# Designing an antibody Fv against NusA

The target is the probable transcription termination protein NusA from Hadesarchaea archaeon.

Target sequence: MSITLSEEEMRYISLLEMVSGVKARDCIFSEEENRLIFLVEKELVGLCVGKNGRHIKKLRRLLGKEVEVVGYSEDPEEFLRLLFAPVQLSSLTLTEEDGKKVAVVEVRPQEKGLAIGKAGARIKRAKKLAQRNLGIHNIIIR

Starting heavy (H:) and light (L:) chains, each numbered sequentially: VH: QVQLVESGGGVVQPGRSLRLSCAASGFTFSKSDMHWVRQAPGKGLEWVAVIGYDGSTKRYADSVRGRFTISRDNSKNTLFLQVTSLRAEDTAVYYCAKDAAGNPWSFAYWGQGTPVTVSS VL: DIQMTQSPSTLSASVGDRVTITCRASQSILIVLAWYQQKPGKAPKLLIYKASNLQSGVPSRFSGSGSGTEFTLTISSLQPDDFATYYCQQGIRNWTFGQGTKVDIK

Structure prediction before any mutation:
Amino acid sequence: MSITLSEEEMRYISLLEMVSGVKARDCIFSEEENRLIFLVEKELVGLCVGKNGRHIKKLRRLLGKEVEVVGYSEDPEEFLRLLFAPVQLSSLTLTEEDGKKVAVVEVRPQEKGLAIGKAGARIKRAKKLAQRNLGIHNIIIR
Amino acid sequence: QVQLVESGGGVVQPGRSLRLSCAASGFTFSKSDMHWVRQAPGKGLEWVAVIGYDGSTKRYADSVRGRFTISRDNSKNTLFLQVTSLRAEDTAVYYCAKDAAGNPWSFAYWGQGTPVTVSS
Amino acid sequence: DIQMTQSPSTLSASVGDRVTITCRASQSILIVLAWYQQKPGKAPKLLIYKASNLQSGVPSRFSGSGSGTEFTLTISSLQPDDFATYYCQQGIRNWTFGQGTKVDIK
Repeated sequence: MSITLSEEEMRYISLLEMVSGVKARDCIFSEEENRLIFLVEKELVGLCVGKNGRHIKKLRRLLGKEVEVVGYSEDPEEFLRLLFAPVQLSSLTLTEEDGKKVAVVEVRPQEKGLAIGKAGARIKRAKKLAQRNLGIHNIIIR
Repeated sequence: QVQLVESGGGVVQPGRSLRLSCAASGFTFSKSDMHWVRQAPGKGLEWVAVIGYDGSTKRYADSVRGRFTISRDNSKNTLFLQVTSLRAEDTAVYYCAKDAAGNPWSFAYWGQGTPVTVSS
Repeated sequence: DIQMTQSPSTLSASVGDRVTITCRASQSILIVLAWYQQKPGKAPKLLIYKASNLQSGVPSRFSGSGSGTEFTLTISSLQPDDFATYYCQQGIRNWTFGQGTKVDIK
């Protein structure tokens, strides 16, 4: 595993597994959204959430926190598209600046605010997950 | 062999401050989340705070939020608790604690504790 | 937050007795419960984690059971070393402890 998990992140991943039977690959906390975000293999998102969201609803009650599940893909371009869903990326370029990986994404102008999110919450969590799981230093929205 | 040794406790007047320290050895400190737990005389245990392994995440019990600050220096294997605006109810023995690897739910390792007395 | 309530608060027992201490959570905590032993002037010692798993080095006369909101610590045959105060602790929403159960010699 290339990701270092804190004790608290491991606690939350274990709770998700107890409730859903799915082991997440990563867990982050979005302060702006006051929300736990679990990264699971994209094929397991439905199982993780459960019918009518029953697993995630149970976890929300147990923790007293908002909870969201995001799909992981080993294909970097697909993963970046999953991070911004439901906003569609009109283009996506993986490049390097000063030896550091950078993703340059474009969205429809009317959706740029959604891609950034209130107080930058959406772009901040996308950067965090991309850095931890793909080693991407930055994401630029044009 | 995990060792945790607290220091910095003492007798102080209400409204004053102390900095508690916990010296750690016998494990990779920079990969371990660390906790403070306290116990008032003749009373039960109360969790106080947690700090993530890299110092980036911190959480506090409601009873101390806004008054206490948890911190760490990974280069010196030391955990800190700055206790400010002290009240009589903060009188307690303060323990640093950590879980065992693979069991993040409970405290497998404890220091001996450092006493703090807040007296008017 | 989750309140943890132990019963009894104090009990008296003789060496050889079977001792049972209960812990109730104010909401479900699944099996995320630990038991500690504490003697005067000493730090707590972890006995049981995840409701029923015996911590390394703890005598097998200690056992734990339960899930959801009701949990039990059992000492099958009390020994002189077991006179102490016992605490339960949930770890699902922060960490909270029960008020303790003191086991005294009869």

Every structure and outcome here is a computed prediction, with nothing measured in the lab.

## L:W95E

The L:W95E mutant's predicted affinity for the target decreases. In the starting design, this CDR-L3 tryptophan rests against R11, on one of the target's helices. Glutamate might seem a natural partner for arginine, but the mutant cannot be placed reliably on the target. A broad aromatic face probably serves R11 better here than a short, charged side chain. The starting design remains the parent sequence, the one on which the next mutant is built.

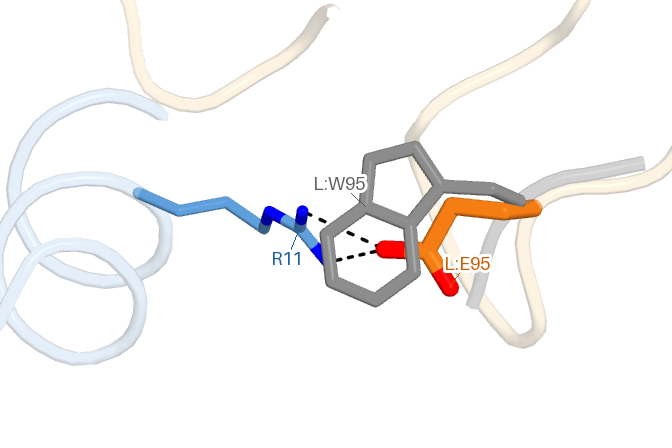
L:W95E beside target R11, with the old side chain in gray, the new one in orange and the target in blue. Each close-up shows one of several predicted models, with close polar atoms joined by dashes; the text goes by what most predictions agree on, which may be fewer bonds.

## H:D33N

H:D33N brings a steep decline in predicted affinity from the parent sequence. The CDR-H1 aspartate lies against target E7 and forms a hydrogen bond with the backbone of target E8. Asparagine would remove the like-charge pairing with E7 while keeping nearly the same shape, yet no dependable binding mode emerges. Perhaps the carboxylate's ability to accept hydrogen bonds outweighs the repulsion. The aspartate stays.

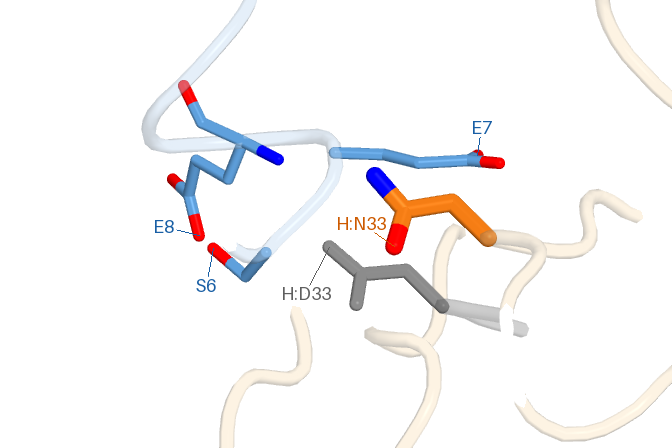
H:D33N with target S6, E7 and E8.

## L:S28M

With L:S28M in place, the binder is expected to bind far worse. This CDR-L1 serine only grazes target L62, and a longer, hydrophobic methionine could in principle make more of that contact. Instead, the binder's position becomes uncertain. The serine's marginal contact does not explain so large a loss, and the change is dropped.

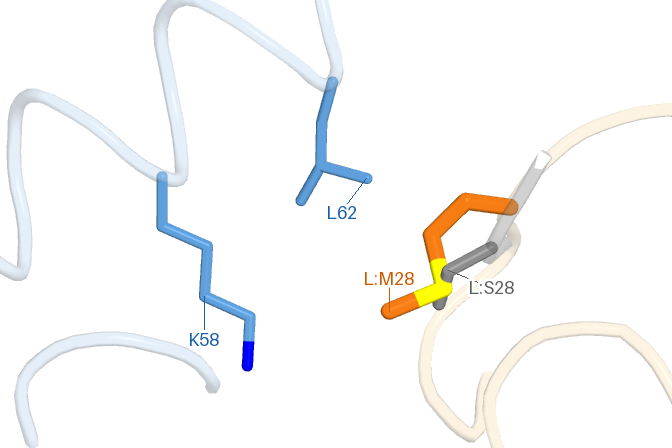
L:S28M near target K58 and L62.

## H:S32H

Against the target, the H:S32H mutant is predicted to perform better than the parent sequence. Serine at this CDR-H1 position has no consistent contact with the target, whereas histidine reaches target E7 and forms a hydrogen bond. The extra reach of a ring that can donate to a carboxylate is a likely reason for the gain. Elsewhere, L:Q27 picks up a hydrogen bond to the backbone of target L62, which may also help. H:S32H joins the parent sequence.

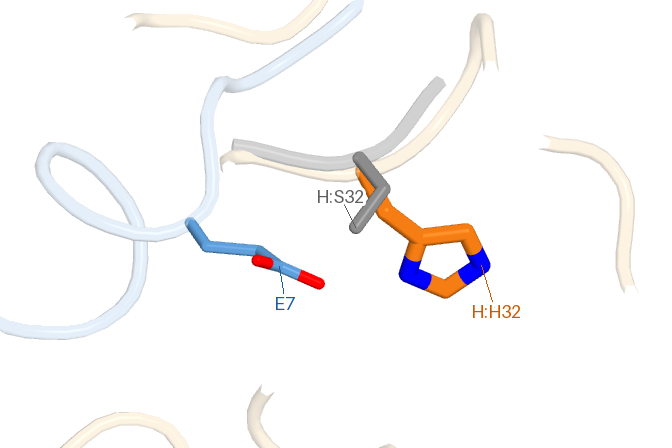
H:S32H with target E7.

## L:G91E

The binder is changed by L:G91E, and modelled binding is severely impaired. The CDR-L3 glycine uses its backbone to hydrogen-bond with target R11. With glutamate there, the prediction gives no trustworthy complex. The new side chain may be too long for the space, or its charge may be poorly accommodated despite the nearby arginine. Glycine is kept.

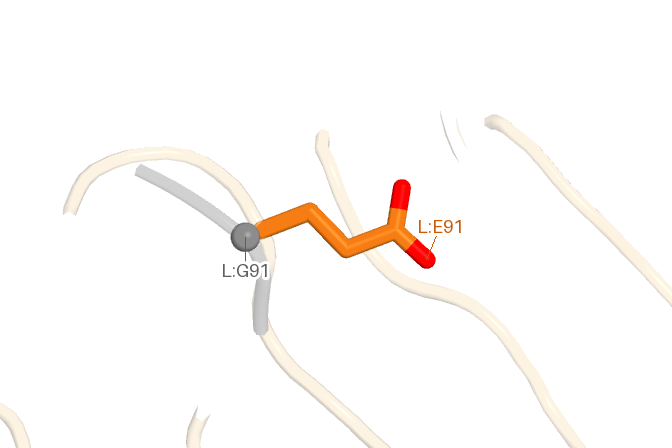
L:G91E, with the mutant overlaid on the parent's pose.

## H:P104Y

Built into the parent sequence, H:P104Y tightens predicted binding. The CDR-H3 proline touches target R11, and tyrosine keeps that contact while extending to target M10. Meanwhile, L:G91 and L:I92 lose their backbone hydrogen bonds to R11. The gain could come from the added surface or from freeing the loop of proline's backbone constraint, and this comparison cannot separate the two. The change is carried forward.

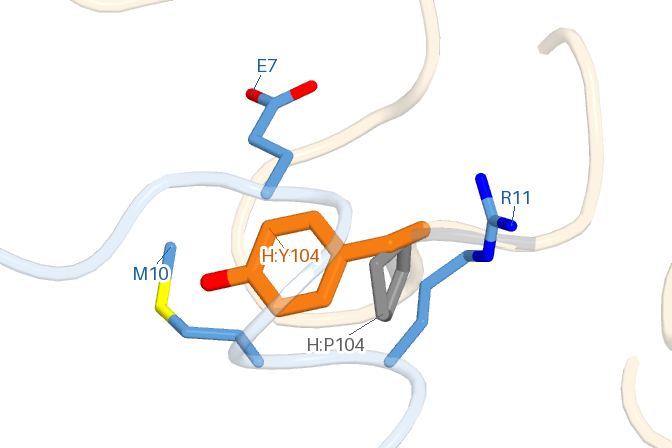
H:P104Y among target E7, M10 and R11.

## H:D99Y

The H:D99Y mutant's computed affinity increases. Aspartate at this CDR-H3 position puts a negative charge close to target E7, while tyrosine lays a neutral ring against it. H:H32 now also nestles against E7, and the backbone hydrogen bonds from L:G91 and L:I92 to target R11 return. Trading repulsion for close contact plausibly lets the interface settle more snugly. The parent sequence takes on H:D99Y.

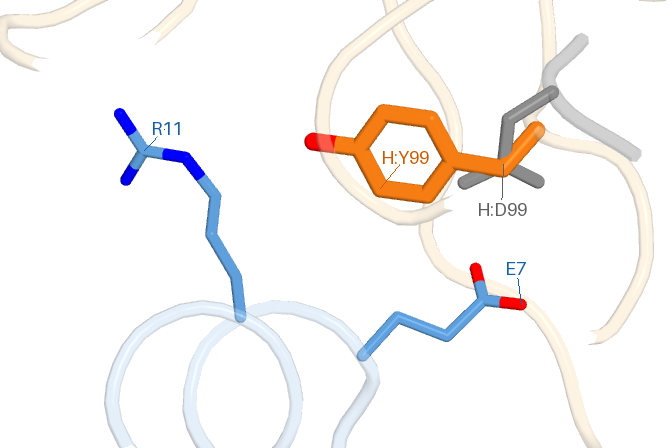
H:D99Y with target E7 and R11.

## H:R59Q and H:W105F

Together, H:R59Q and H:W105F improve predicted affinity over the parent sequence. In CDR-H2, H:R59 forms a salt bridge with target E8 but also sits near the positive charge of target R11. Glutamine gives up both the attraction and the repulsion, making no lasting contact.

In CDR-H3, H:W105 lies along target R11, S14 and M18. The smaller phenylalanine covers these and target L15 as well. Nearby, L:L30 gains contact with target V19, while L:I92 loses L15 and H:D33 no longer presses against target E7. Less charge conflict, a better ring fit or both could account for the result, so neither change gets individual credit. Both are kept.

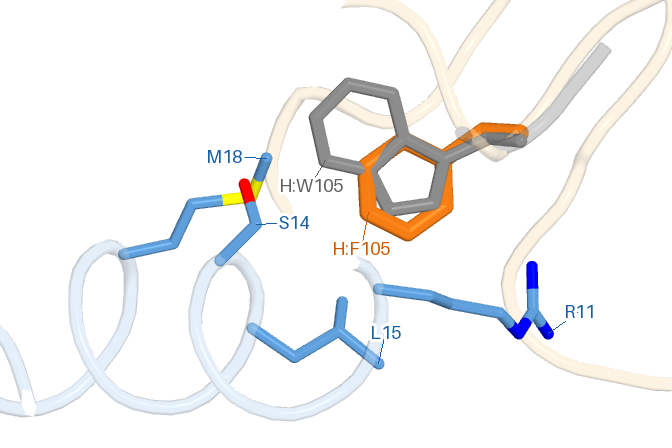
H:W105F with target R11, S14, L15 and M18.

## L:I92Y

Carrying L:I92Y, the binder is predicted to hold the target much less well. The CDR-L3 isoleucine has a double role: its backbone hydrogen-bonds to target R11, and its side chain meets target L62. The tyrosine mutant has no well-defined placement. A long ring with a polar tip may fit poorly where a compact aliphatic group sits against leucine. The parent sequence keeps isoleucine.

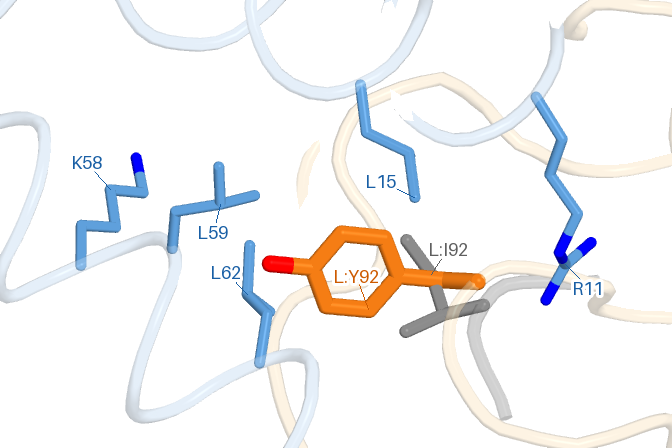
L:I92Y overlaid on the parent's pose, with target R11, L15, K58, L59 and L62.

## L:L30N and L:R93N

The mutant combining L:L30N and L:R93N performs far worse than the parent sequence in the prediction. L:L30, in CDR-L1, sits on a hydrophobic patch formed by target M18, V19 and L62. L:R93, in CDR-L3, hydrogen-bonds to the backbone of target R61 and L62.

With both replaced, the complex cannot be modelled with confidence. Asparagine is probably too polar for the patch and may be too short to reproduce the arginine's bonds, but either change could be responsible. Neither is retained.

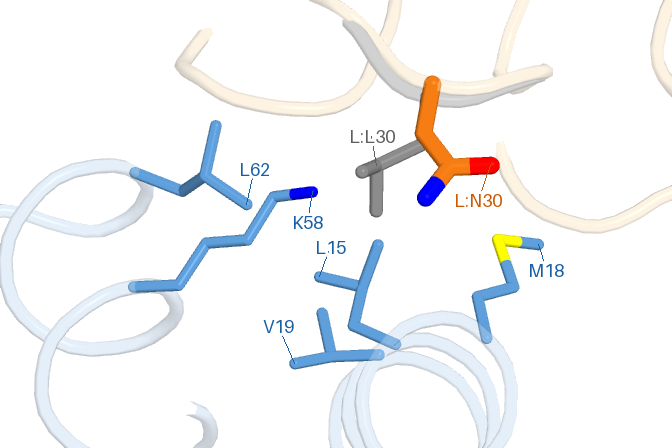
L:L30N overlaid on the parent's pose, with target L15, M18, V19, K58 and L62.

## L:R93W

The change L:R93W leads to a large loss of predicted binding. The arginine's hydrogen bonds to the backbone of target R61 and L62 disappear, tryptophan finds no stable contact in their place, and the binder moves on the target. This suggests that a long, flexible hydrogen-bond donor helps anchor this edge of the interface in a way a rigid ring cannot. Arginine stays.

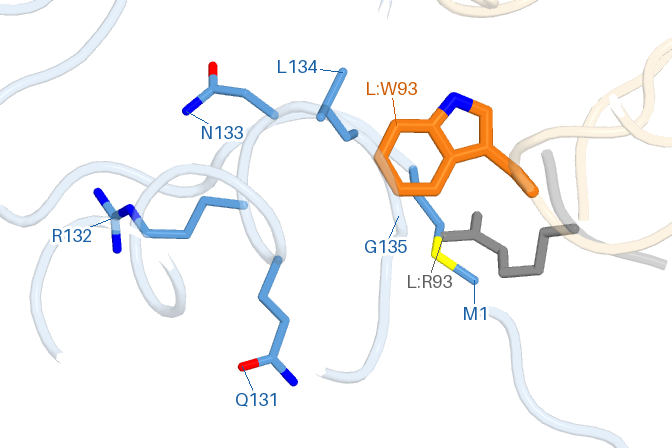
L:R93W with the parent binder overlaid on the mutant's pose, showing target M1 and Q131 through G135.

## H:Y104T

Introduced into the parent sequence, H:Y104T roughly preserves modelled binding. In the current parent, tyrosine contacts target E7, M10 and R11 and makes a backbone hydrogen bond to R11. Threonine still touches E7 and R11 but lacks that bond and the M10 contact.

Reaching M10 therefore looks dispensable, and tyrosine's earlier advantage may owe more to replacing proline than to the ring itself. With no clear gain from threonine, tyrosine remains.

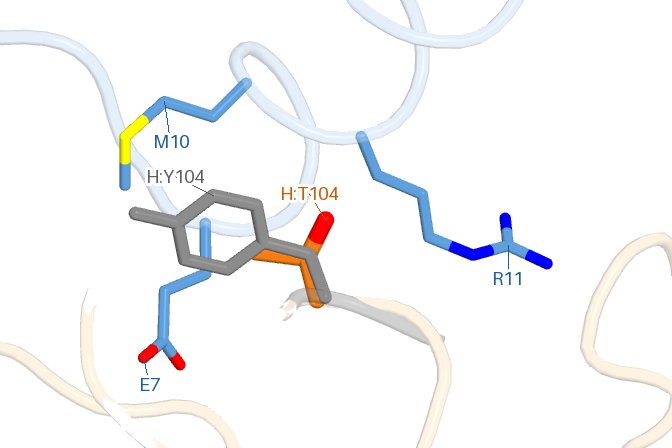
H:Y104T among target E7, M10 and R11.

## L:G91N

The L:G91N mutant's predicted affinity is about the same as the parent's. Asparagine maintains the backbone hydrogen bond to target R11, so glycine is not essential here.

Other contacts reshuffle. H:D33 regains its fit against target E7, H:Q59 hydrogen-bonds to target E8, and L:I92 meets target L15 again. In exchange, H:H32 no longer leans on E7, and L:L30 and L:I31 lose target V19 and M18, respectively. These shifts appear to cancel out, and the parent sequence is unchanged.

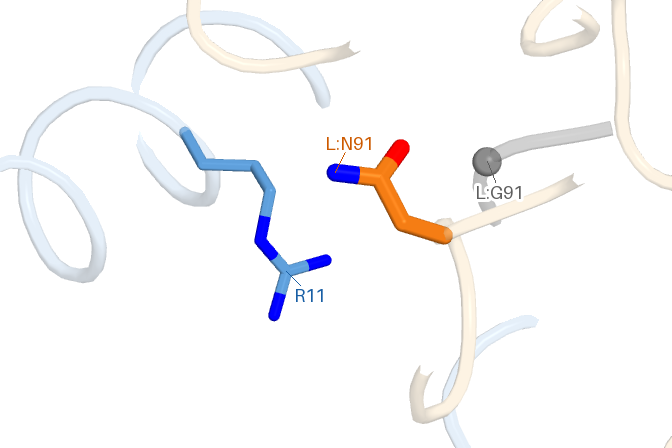
L:G91N beside target R11.

## H:F105L

H:F105L produces a sharp drop in computed affinity. Phenylalanine spans target R11, S14, L15 and M18, successive turns along one face of a helix. Leucine reaches only R11, and L:L30 also loses touch with target V19. Being hydrophobic is apparently not enough, since both aromatic residues seen here cover a stretch of helix that leucine leaves open. Phenylalanine is retained.

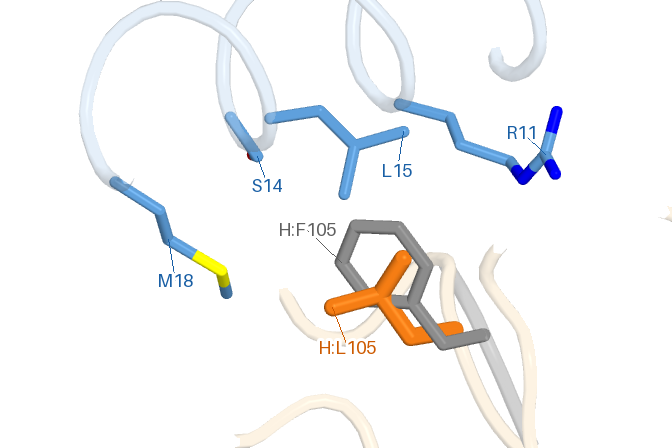
H:F105L with target R11, S14, L15 and M18.

## H:Y53F and L:G91R

With H:Y53F and L:G91R in place, the binder is expected to bind far more weakly. In the parent, H:Y53 of CDR-H2 rests on target S6, a loop residue, and the L:G91 backbone bonds to target R11. The mutant yields no reliable binding geometry.

Arginine would bring bulk and positive charge near R11, and trouble with long, charged side chains would fit both the L:G91E and L:G91N results. Still, removal of the tyrosine hydroxyl is not tested alone and may contribute. Neither change is adopted.

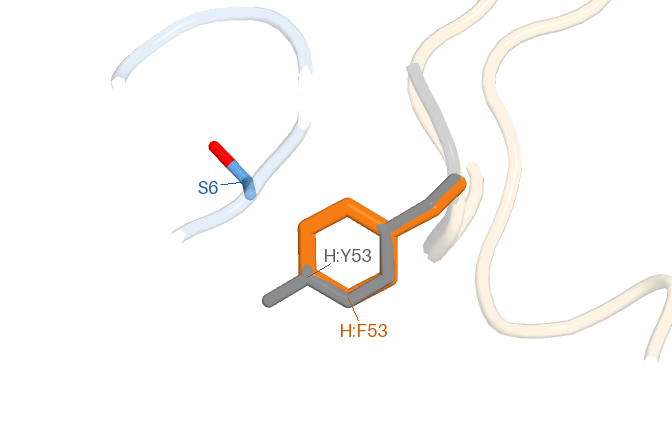
H:Y53F overlaid on the parent's pose, with target S6.

## The final design

The top-ranked design carries H:S32H, H:R59Q, H:D99Y, H:P104Y and H:W105F, with the light chain unchanged. It is predicted to bind far better than the start, and its interface is modelled with confidence.

Final sequence: VH: QVQLVESGGGVVQPGRSLRLSCAASGFTFSKHDMHWVRQAPGKGLEWVAVIGYDGSTKQYADSVRGRFTISRDNSKNTLFLQVTSLRAEDTAVYYCAKYAAGNYFSFAYWGQGTPVTVSS VL: DIQMTQSPSTLSASVGDRVTITCRASQSILIVLAWYQQKPGKAPKLLIYKASNLQSGVPSRFSGSGSGTEFTLTISSLQPDDFATYYCQQGIRNWTFGQGTKVDIK

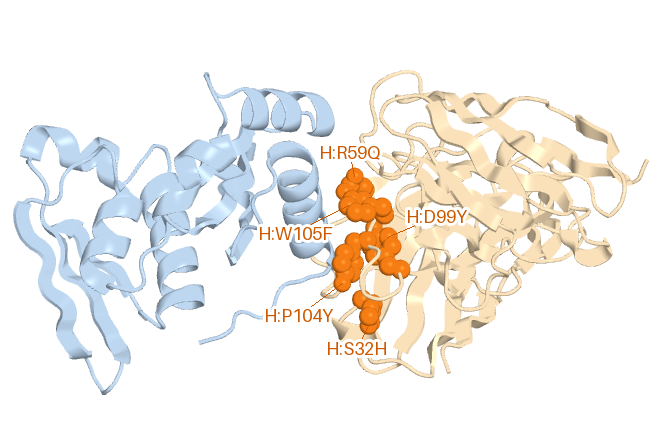
The whole final complex, with the target in pale blue, the binder in pale orange and the side chains that differ from the start as orange spheres.

## What this target wants from a binder

Around target E7, the predictions favor a hydrogen-bonding histidine at H:32 and a neutral tyrosine at H:99. They do not favor removing every nearby acid, as aspartate does much better than asparagine at H:33.

Along the target helix from R11 to M18, they favor aromatic surfaces: tryptophan at L:95 against R11, and phenylalanine at H:105 across the helix face. H:104 is more forgiving, accepting tyrosine or threonine. The backbones of L:91 and L:92 also hold R11, with glycine or asparagine suiting L:91 and isoleucine suiting L:92.

Toward target V19, R61 and L62, the preferred design keeps leucine at L:30 on the hydrophobic patch, although that position is only changed as part of a pair. Arginine at L:93 supplies hydrogen bonds to the target backbone.

The predictions argue against long, charged side chains at L:91, glutamate at L:95, bulky rings at L:92 or L:93, and leucine at H:105. They also favor serine over methionine at L:28, despite how little that serine touches the target.